Student: The target is a carrier domain-containing protein from Streptomycetaceae: MTEDEIRAAVREVALEILELEPEELADEADLEDLGGDSIMRLELVSALQQRLGVRYTVDDEVRINSVKSAVEITQNVLAS

The starting binder is an antibody Fv: VH: QVQLVQSGAEVKKPGASVKVSCKASGYTYSRYLIHWVRQAPGQGLEWIGKIDVEDGDTHFNQKFEDRATLTVDRSTSTVYMELSSLRSEDTAVYYCAKEVRSVLLYWGQGTTVTVSS VL: DIQMTQSPSSLSASVGDRVTITCRTSGNVGGWLAWYQQKPGKAPKLLIYNAANLLDAVPSRFSGSGSGTDYTLTISSLQPEDFATYYCQHIDDYSVTFGGGTKVEIK

Structure prediction before any mutation:
Amino acid sequence: MTEDEIRAAVREVALEILELEPEELADEADLEDLGGDSIMRLELVSALQQRLGVRYTVDDEVRINSVKSAVEITQNVLAS
Amino acid sequence: QVQLVQSGAEVKKPGASVKVSCKASGYTYSRYLIHWVRQAPGQGLEWIGKIDVEDGDTHFNQKFEDRATLTVDRSTSTVYMELSSLRSEDTAVYYCAKEVRSVLLYWGQGTTVTVSS
Amino acid sequence: DIQMTQSPSSLSASVGDRVTITCRTSGNVGGWLAWYQQKPGKAPKLLIYNAANLLDAVPSRFSGSGSGTDYTLTISSLQPEDFATYYCQHIDDYSVTFGGGTKVEIK
């Protein structure tokens, strides 16, 4: 998958879970600041695993806090 | 936002079977992985097994593998747990729970099953 | 199979006390450990996931720590509503294991 394909999938999941319009979700923004509570965060990471066909570690999850970081972590997982 | 609603209490005799339902509702973004956990009076939590609602795939605690059956009705988002050849030690509260990210995040209200002669 | 040993099995403490509950695992669970609170007649409720991540709705007096095979749940200042039984839990791909539980009674 290309970086653009990963970003598109991550953005789609995040917009759905956070109930945001596309312009409200900046890639660098902290998802917690955008209304992502702890339950939504658990759902987000679970949905990304399923959508992208990847398995995140505990350490990976800790590092996923924005669209940008989710893309970077997913790229690392896919390269392994 | 996810709710799990279980069927009502059951009273059974030894040797009988019981079937408990767990209906899922509400919006979720993750796959429906439903676990069953029981708790005998005064005892801890004991895992029975799990089912993936989408494809019906199941995994069981070896202790229950011969007696427990998990099935799903996808049209109603309802999971069923059947336990056969009941014994008095099967008296417990039976919970369904939904897994998200390796935790049991959403729980049903519990179903009391009493097995007595 | 991972075995999980909680200690103590029960304790009694006063309001305001610091309470520590331990969970020891038979093998390294890599931080994949959760803590649940259960009150009489109720289903368990998730407090902490990934060893140390507190759910937003859970009071900040609760905390989790640990790594490898040794994990703790701490209540920094015990409140009357905290009397309950606490369970640690681990899920791998095919199984779920709970600790034996720790009953916390308020004096």
């Amino acid at each position: 998958m290309t970086e653009d394909e990963i970003r598109a999938a991550v953005r789609e999941v995040a917009l759905e879970i956070l109930e945001l319009e596309p312009e409200e979700l900046a890639d660098e923004a902290d998802l917690e600041d955008l209304g992502g509570d702890s339950i939504m965060r658990l759902e987000l990471v679970s949905a990304l695993q399923q959508r992208l066909g990847v398995r995140y570690t505990v350490d990976d999850e800790v590092r996923i806090n924005s669209v940008k970081s989710a893309v970077e972590i997913t790229q690392n997982v896919l390269a392994s | 936002q996810v709710q799990l609603v279980q069927s009502g209490a059951e009273v059974k005799k030894p040797g009988a079977s019981v079937k408990v339902s767990c209906k899922a509702s509400g919006y979720t973004y993750s796959r429906y992985l439903i676990h069953w956990v029981r708790q005998a009076p005064g005892q801890g939590l004991e895992w029975i097994g799990k089912i993936d609602v989408e494809d019906g795939d199941t995994h069981f605690n070896q202790k229950f593998e011969d007696r427990a059956t998990l099935t799903v009705d996808r049209s109603t988002s309802t999971v069923y747990m059947e336990l056969s050849s009941l014994r008095s030690e099967d008296t417990a509260v039976y919970y369904c729970a939904k897994e998200v990210r390796s935790v049991l995040l959403y729980w049903g209200q519990g179903t009391t099953v009493t097995v007595s002669s | 199979d991972i075995q999980m040993t909680q200690s103590p099995s029960s304790l009694s403490a006063s309001v305001g006390d610091r309470v520590t509950i331990t969970c020891r695992t038979s093998g390294n669970v890599g931080g994949w450990l959760a803590w649940y609170q259960q009150k009489p007649g109720k289903a368990p409720k998730l407090l902490i996931y990934n060893a140390a991540n507190l759910l937003d709705a859970v009071p900040s007096r609760f905390s989790g720590s640990g790594s490898g095979t040794d994990y703790t749940l701490t209540i920094s200042s015990l409140q009357p509503e905290d009397f309950a039984t606490y369970y640690c839990q681990h899920i791998d791909d095919y199984s779920v294991t709970f600790g034996g539980g720790t009953k916390v009674e308020i004096k």

How does it sit?

Tutor: Every structure here, and every gain, loss or neutral result, is computed rather than measured. Numbering is sequential along each chain; H: and L: mark the heavy and light chains, and unprefixed residues are the target's.

CDR-H3 lies against a helix, with H:V100 and H:L105 on L42, while H:R101 forms a salt bridge with E61. H:T28, H:S30 and H:Y106 hydrogen-bond to E43. The light chain reaches from S38 to R55 and V58.

Student: What happens with H:V103A and L:D56F?

Tutor: Computed binding goes down sharply. In the parent, H:V103 has no stable contact, while L:D56 hydrogen-bonds to S38 despite the like charge of nearby D37. Phenylalanine may fit that polar spot poorly, but the mutant cannot be placed reliably, so the cause is uncertain.

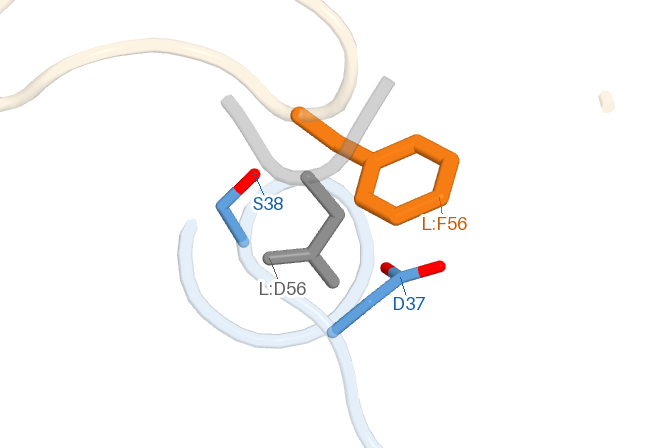
L:D56F is shown near D37 and S38, with the old side chain gray, the new one orange and target residues blue. Dashes in these pictures mark polar contacts in a single prediction; the text counts only contacts that most of the models share.

Student: What about H:V100Q with H:L105G?

Tutor: That is a predicted loss. Glutamine adds a hydrogen bond to E43, but H:S30 and H:Y106 lose theirs. Glycine removes the leucine covering I39 and L42, probably leaving that hydrophobic patch less buried.

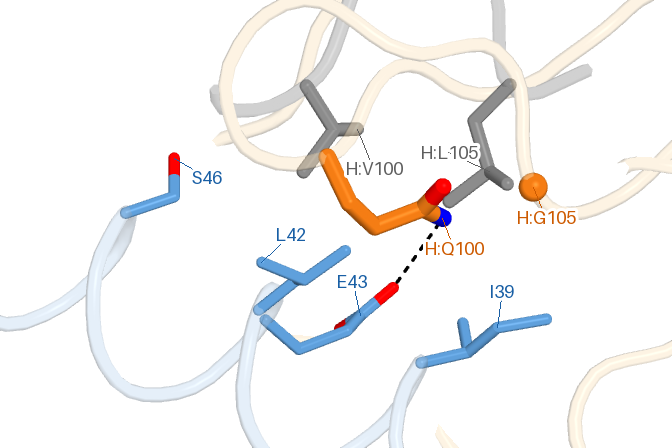
H:V100Q and H:L105G are shown with I39, L42 and E43.

Student: And H:R101Y alone?

Tutor: The calculation favors it, and it becomes the parent. Arginine's salt bridge and its hydrogen bonds to Q49 and the Y56 and T57 backbone go. Tyrosine rests against L42, V45 and Q49, and its backbone bonds to S46. E61 now bonds to L:Y49 and L:N53. The ring seems to suit this partly hydrophobic helix face, while the light chain satisfies the acid.

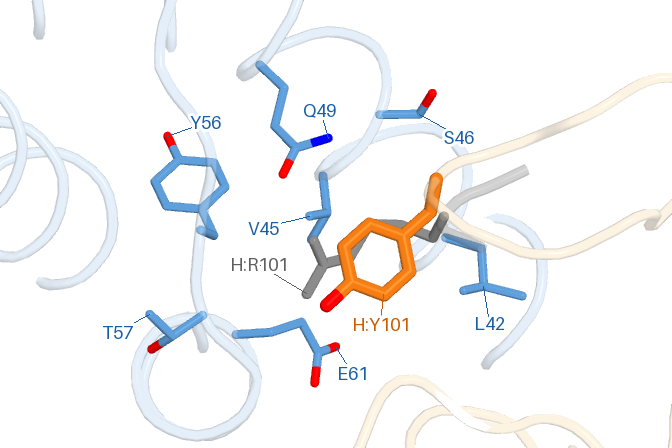
H:R101Y is shown among L42, V45, S46, Q49 and E61.

Student: How does H:S30W fare?

Tutor: It is predicted to be neutral, so the parent stays. Serine's contacts with E43 and S46 vanish, as does the bond from H:T28 to E43, and tryptophan finds no lasting partner. Those contacts appear dispensable.

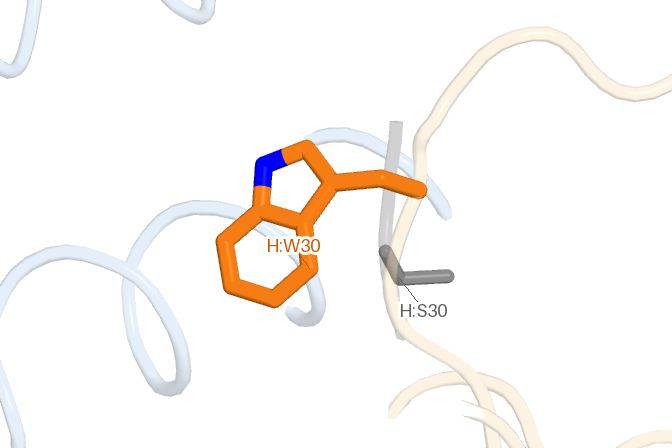
H:S30W is shown with the old binder overlaid on the new pose.

Student: Suppose we combine H:T28K, H:S30H, H:Y101E and H:V103W?

Tutor: The predicted loss is large. Glutamate brings negative charge close to E61, which loses its bonds to L:Y49 and L:N53. H:K28 shifts to E16, H:H30 lets go of E43, and H:W103 only grazes L42. Repulsion is a plausible cause, though no change is isolated.

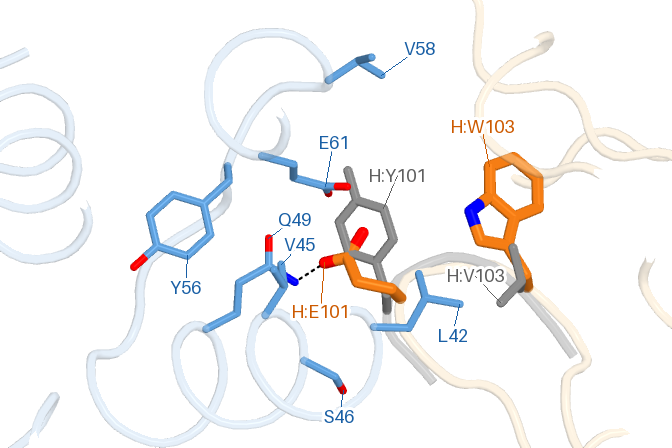
H:Y101E and H:V103W are shown with L42, V45, Q49 and E61.

Student: What do H:V100I and H:Y101F do?

Tutor: They are predicted to destabilize the complex. Isoleucine keeps valine's partners. Phenylalanine still covers L42, V45 and Q49, but the backbone bond to S46 goes, and H:L105 leaves L42. Either the added bulk or the missing hydroxyl may shift the loop.

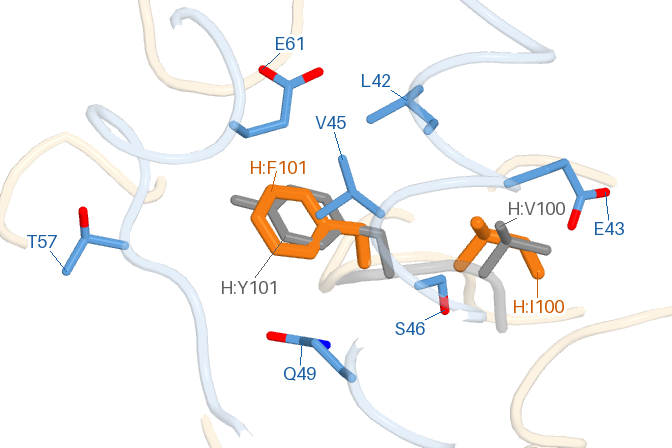
H:V100I and H:Y101F are shown beside L42, E43, V45 and S46.

Student: And H:Y101G, H:L105Q, L:G30L and L:G31S?

Tutor: This mutant is strongly disfavored by the calculation. Glycine keeps the backbone bond to S46 but has no ring to cover the helix, and glutamine gives up leucine's hold on I39 and L42. L:S31 meets V58, which L:L30 only skims. Lost hydrophobic packing is the likeliest explanation.

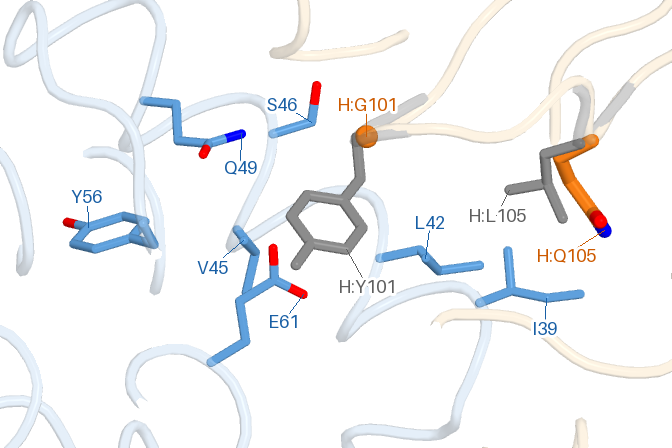
H:Y101G and H:L105Q are shown with I39, L42, V45 and Q49.

Student: What about H:Y29V with H:S102Y?

Tutor: Computed binding goes up, and both changes carry forward. Valine drops tyrosine's bond to the E16 backbone but nestles among V13, E16, I17, E43 and A47, suggesting a compact side chain fits between these helices. H:Y102 bonds to Q49 and R55, where serine has no steady partner. Either change could contribute.

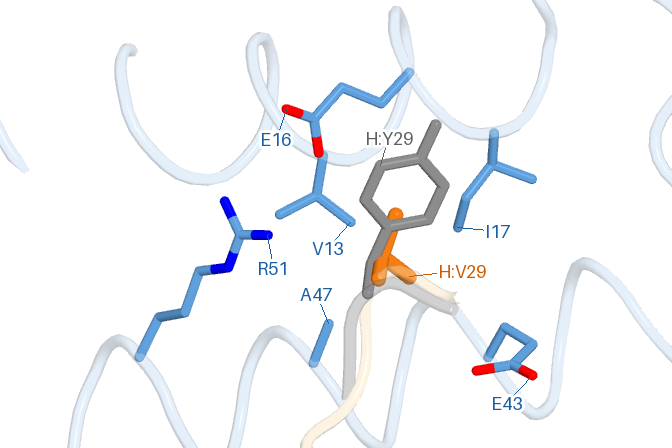
H:Y29V is shown among V13, E16, I17, E43 and A47.

Student: How do H:E99Q, L:V29I, L:G30N and L:W32Y do together?

Tutor: They give a predicted gain and a new parent. L:Y32 retains tryptophan's contacts with T57 and V58, adds R55, and hydrogen-bonds to the Y56 backbone. The other changes make little or no contact, though removing a negative charge might help against this acidic target. The credit belongs to the set.

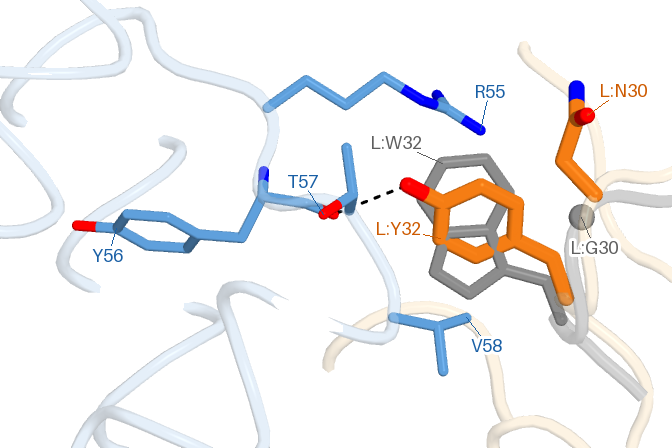
L:W32Y and L:G30N are shown near R55, Y56, T57 and V58.

Student: What does H:Y27K do?

Tutor: Computed binding holds about level, and the change is not kept. A hydrogen bond to E16 gives way to a salt bridge with E19, apparently an even trade.

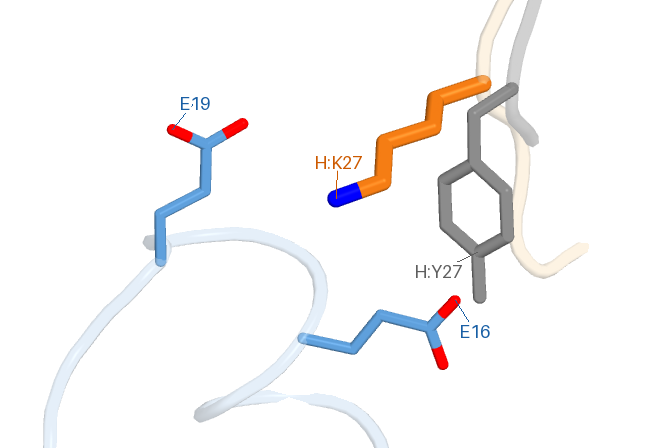
H:Y27K is shown with E16 and E19.

Student: And H:Y102E with H:V103L?

Tutor: The pair is predicted to be deleterious. Glutamate bonds to Q49 and pairs with R55, but L:D93 loses its own salt bridge to R55. Leucine touches L42 as valine does, while H:L105 loses that contact. Each newcomer may be competing with an existing partner.

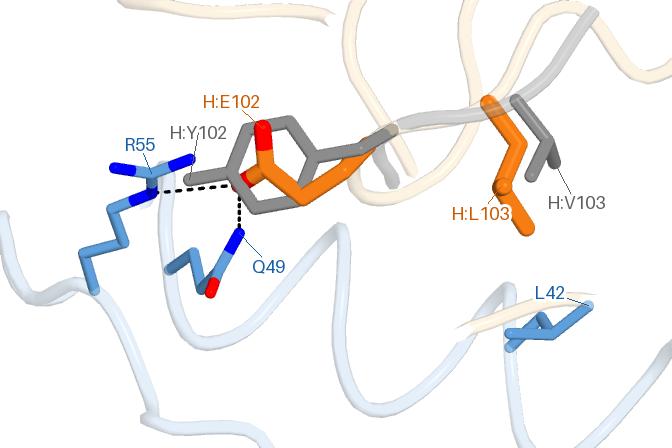
H:Y102E and H:V103L are shown beside L42, Q49 and R55.

Student: What about L:G31M?

Tutor: The calculation is indifferent, so glycine stays. Methionine leans more fully on V58, perhaps too peripheral a contact to matter.

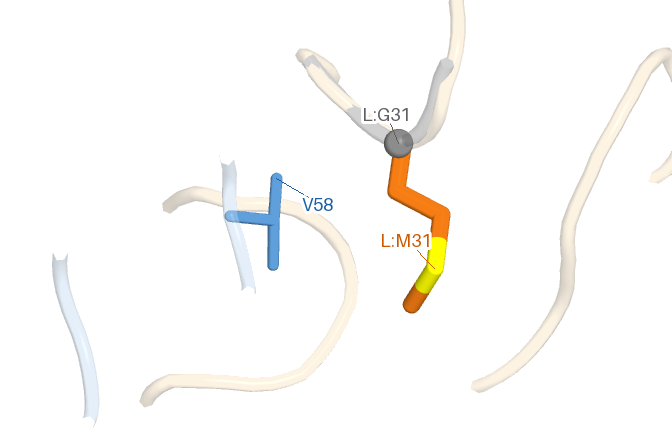
L:G31M is shown next to V58.

Student: Suppose the changes are H:R31E, H:L33I, L:Y32I and L:N53T?

Tutor: Together they are predicted to be neutral, and the parent stands. H:E31 keeps the bond to Q50, which uses its backbone, and H:I33 remains marginal. L:I32 loses most of tyrosine's contacts, and L:T53 releases E61, though L:N50 takes it up. The contacts do not fully explain why this costs so little.

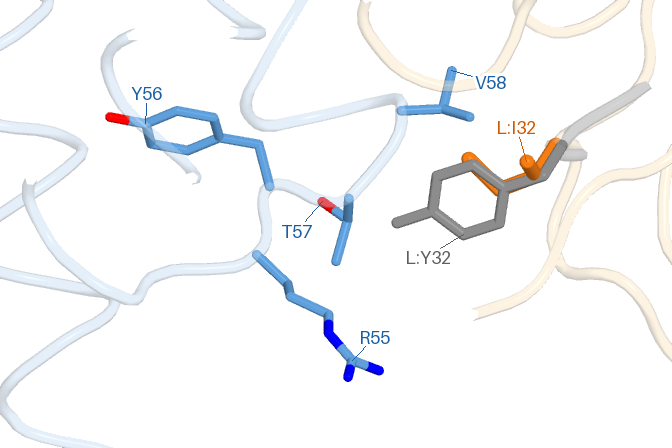
L:Y32I is shown with R55, Y56, T57 and V58.

Student: How about H:Y102N alone?

Tutor: Computed binding is essentially unchanged, and tyrosine is retained. Asparagine abandons Q49 and R55, while H:Y101 picks up contact with S46 and E61. The bonds from H:Y102 thus look optional.

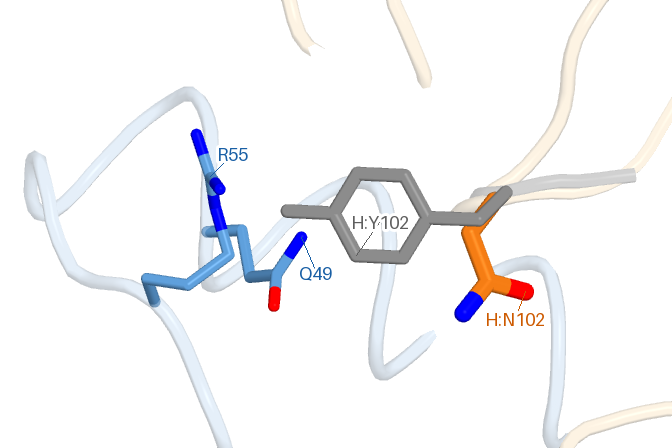
H:Y102N is shown near Q49 and R55.

Student: What of H:V29Y, H:Q99E, L:N30D and L:Y32W?

Tutor: The calculation disfavors them. H:Y29 regains the E16 backbone but leaves E43 and A47, and L:W32 lacks the bond to Y56. The added acids make little or no contact, but could repel the target from a distance. These effects cannot be separated.

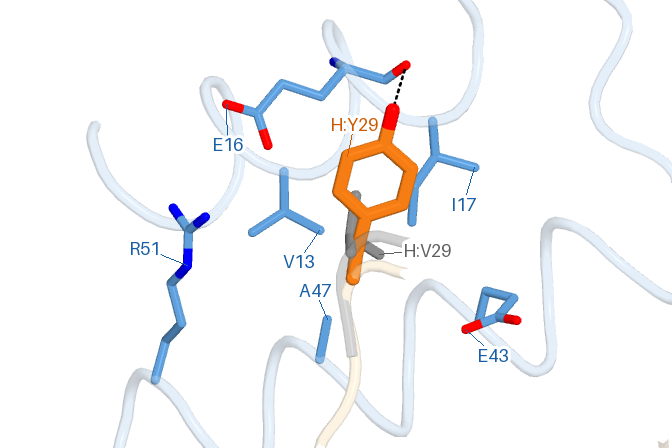
H:V29Y is shown among E16, I17, E43 and A47.

Student: And H:Y101L with L:L55G?

Tutor: Computed binding goes down. Leucine keeps L42, V45 and the backbone bond to S46 but misses Q49, and L:Y49 loses its bond to E61. Glycine removes light contacts with I39 and L42. Hydrophobicity alone may not replace the tyrosine, although glycine could also loosen its own loop.

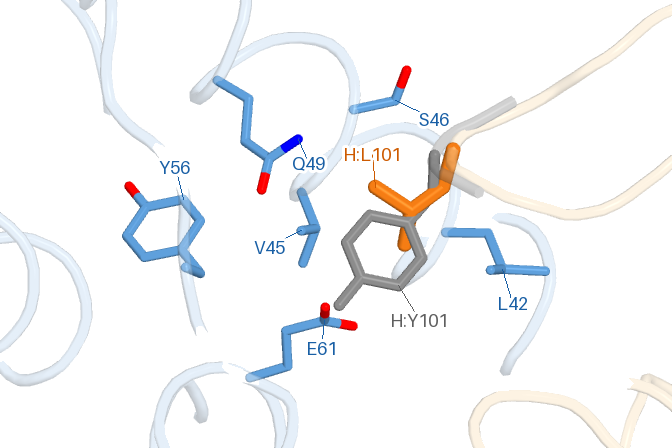
H:Y101L is shown with L42, V45, S46 and Q49.

Student: Which design comes out best overall?

Tutor: The one carrying H:Y29V, H:E99Q, H:R101Y, H:S102Y, L:V29I, L:G30N and L:W32Y. Its predicted gain over the start is large, and its interface is modelled with confidence. Its sequence is: VH: QVQLVQSGAEVKKPGASVKVSCKASGYTVSRYLIHWVRQAPGQGLEWIGKIDVEDGDTHFNQKFEDRATLTVDRSTSTVYMELSSLRSEDTAVYYCAKQVYYVLLYWGQGTTVTVSS VL: DIQMTQSPSSLSASVGDRVTITCRTSGNINGYLAWYQQKPGKAPKLLIYNAANLLDAVPSRFSGSGSGTDYTLTISSLQPEDFATYYCQHIDDYSVTFGGGTKVEIK

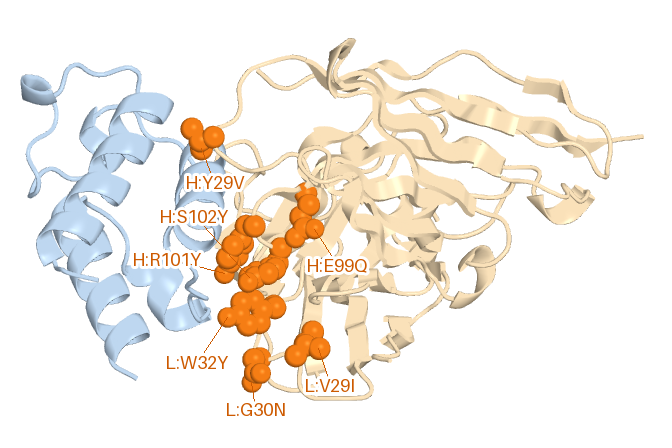
The final complex is shown with the target pale blue, the binder pale orange and the changed side chains as orange spheres.

Student: So what does this target want from a binder?

Tutor: The predictions favor covering the helix face around I39, L42 and V45, with tyrosine at H:101, the only change beneficial in a mutant of its own, flanked by the nonpolar H:V100 and H:L105. Neutral hydrogen-bond donors serve E43 and E61. Less certainly, they favor compact valine at H:29 and tyrosine at L:32, though isoleucine there is tolerated in one combination. H:27, H:30, H:102 and L:31 each accept a quite different side chain.

The disfavored combinations suggest what to avoid: stripping side chains from the hydrophobic patch, placing an acid beside E61, competing with existing partners of R55 or L42, and putting a bulky ring next to S38.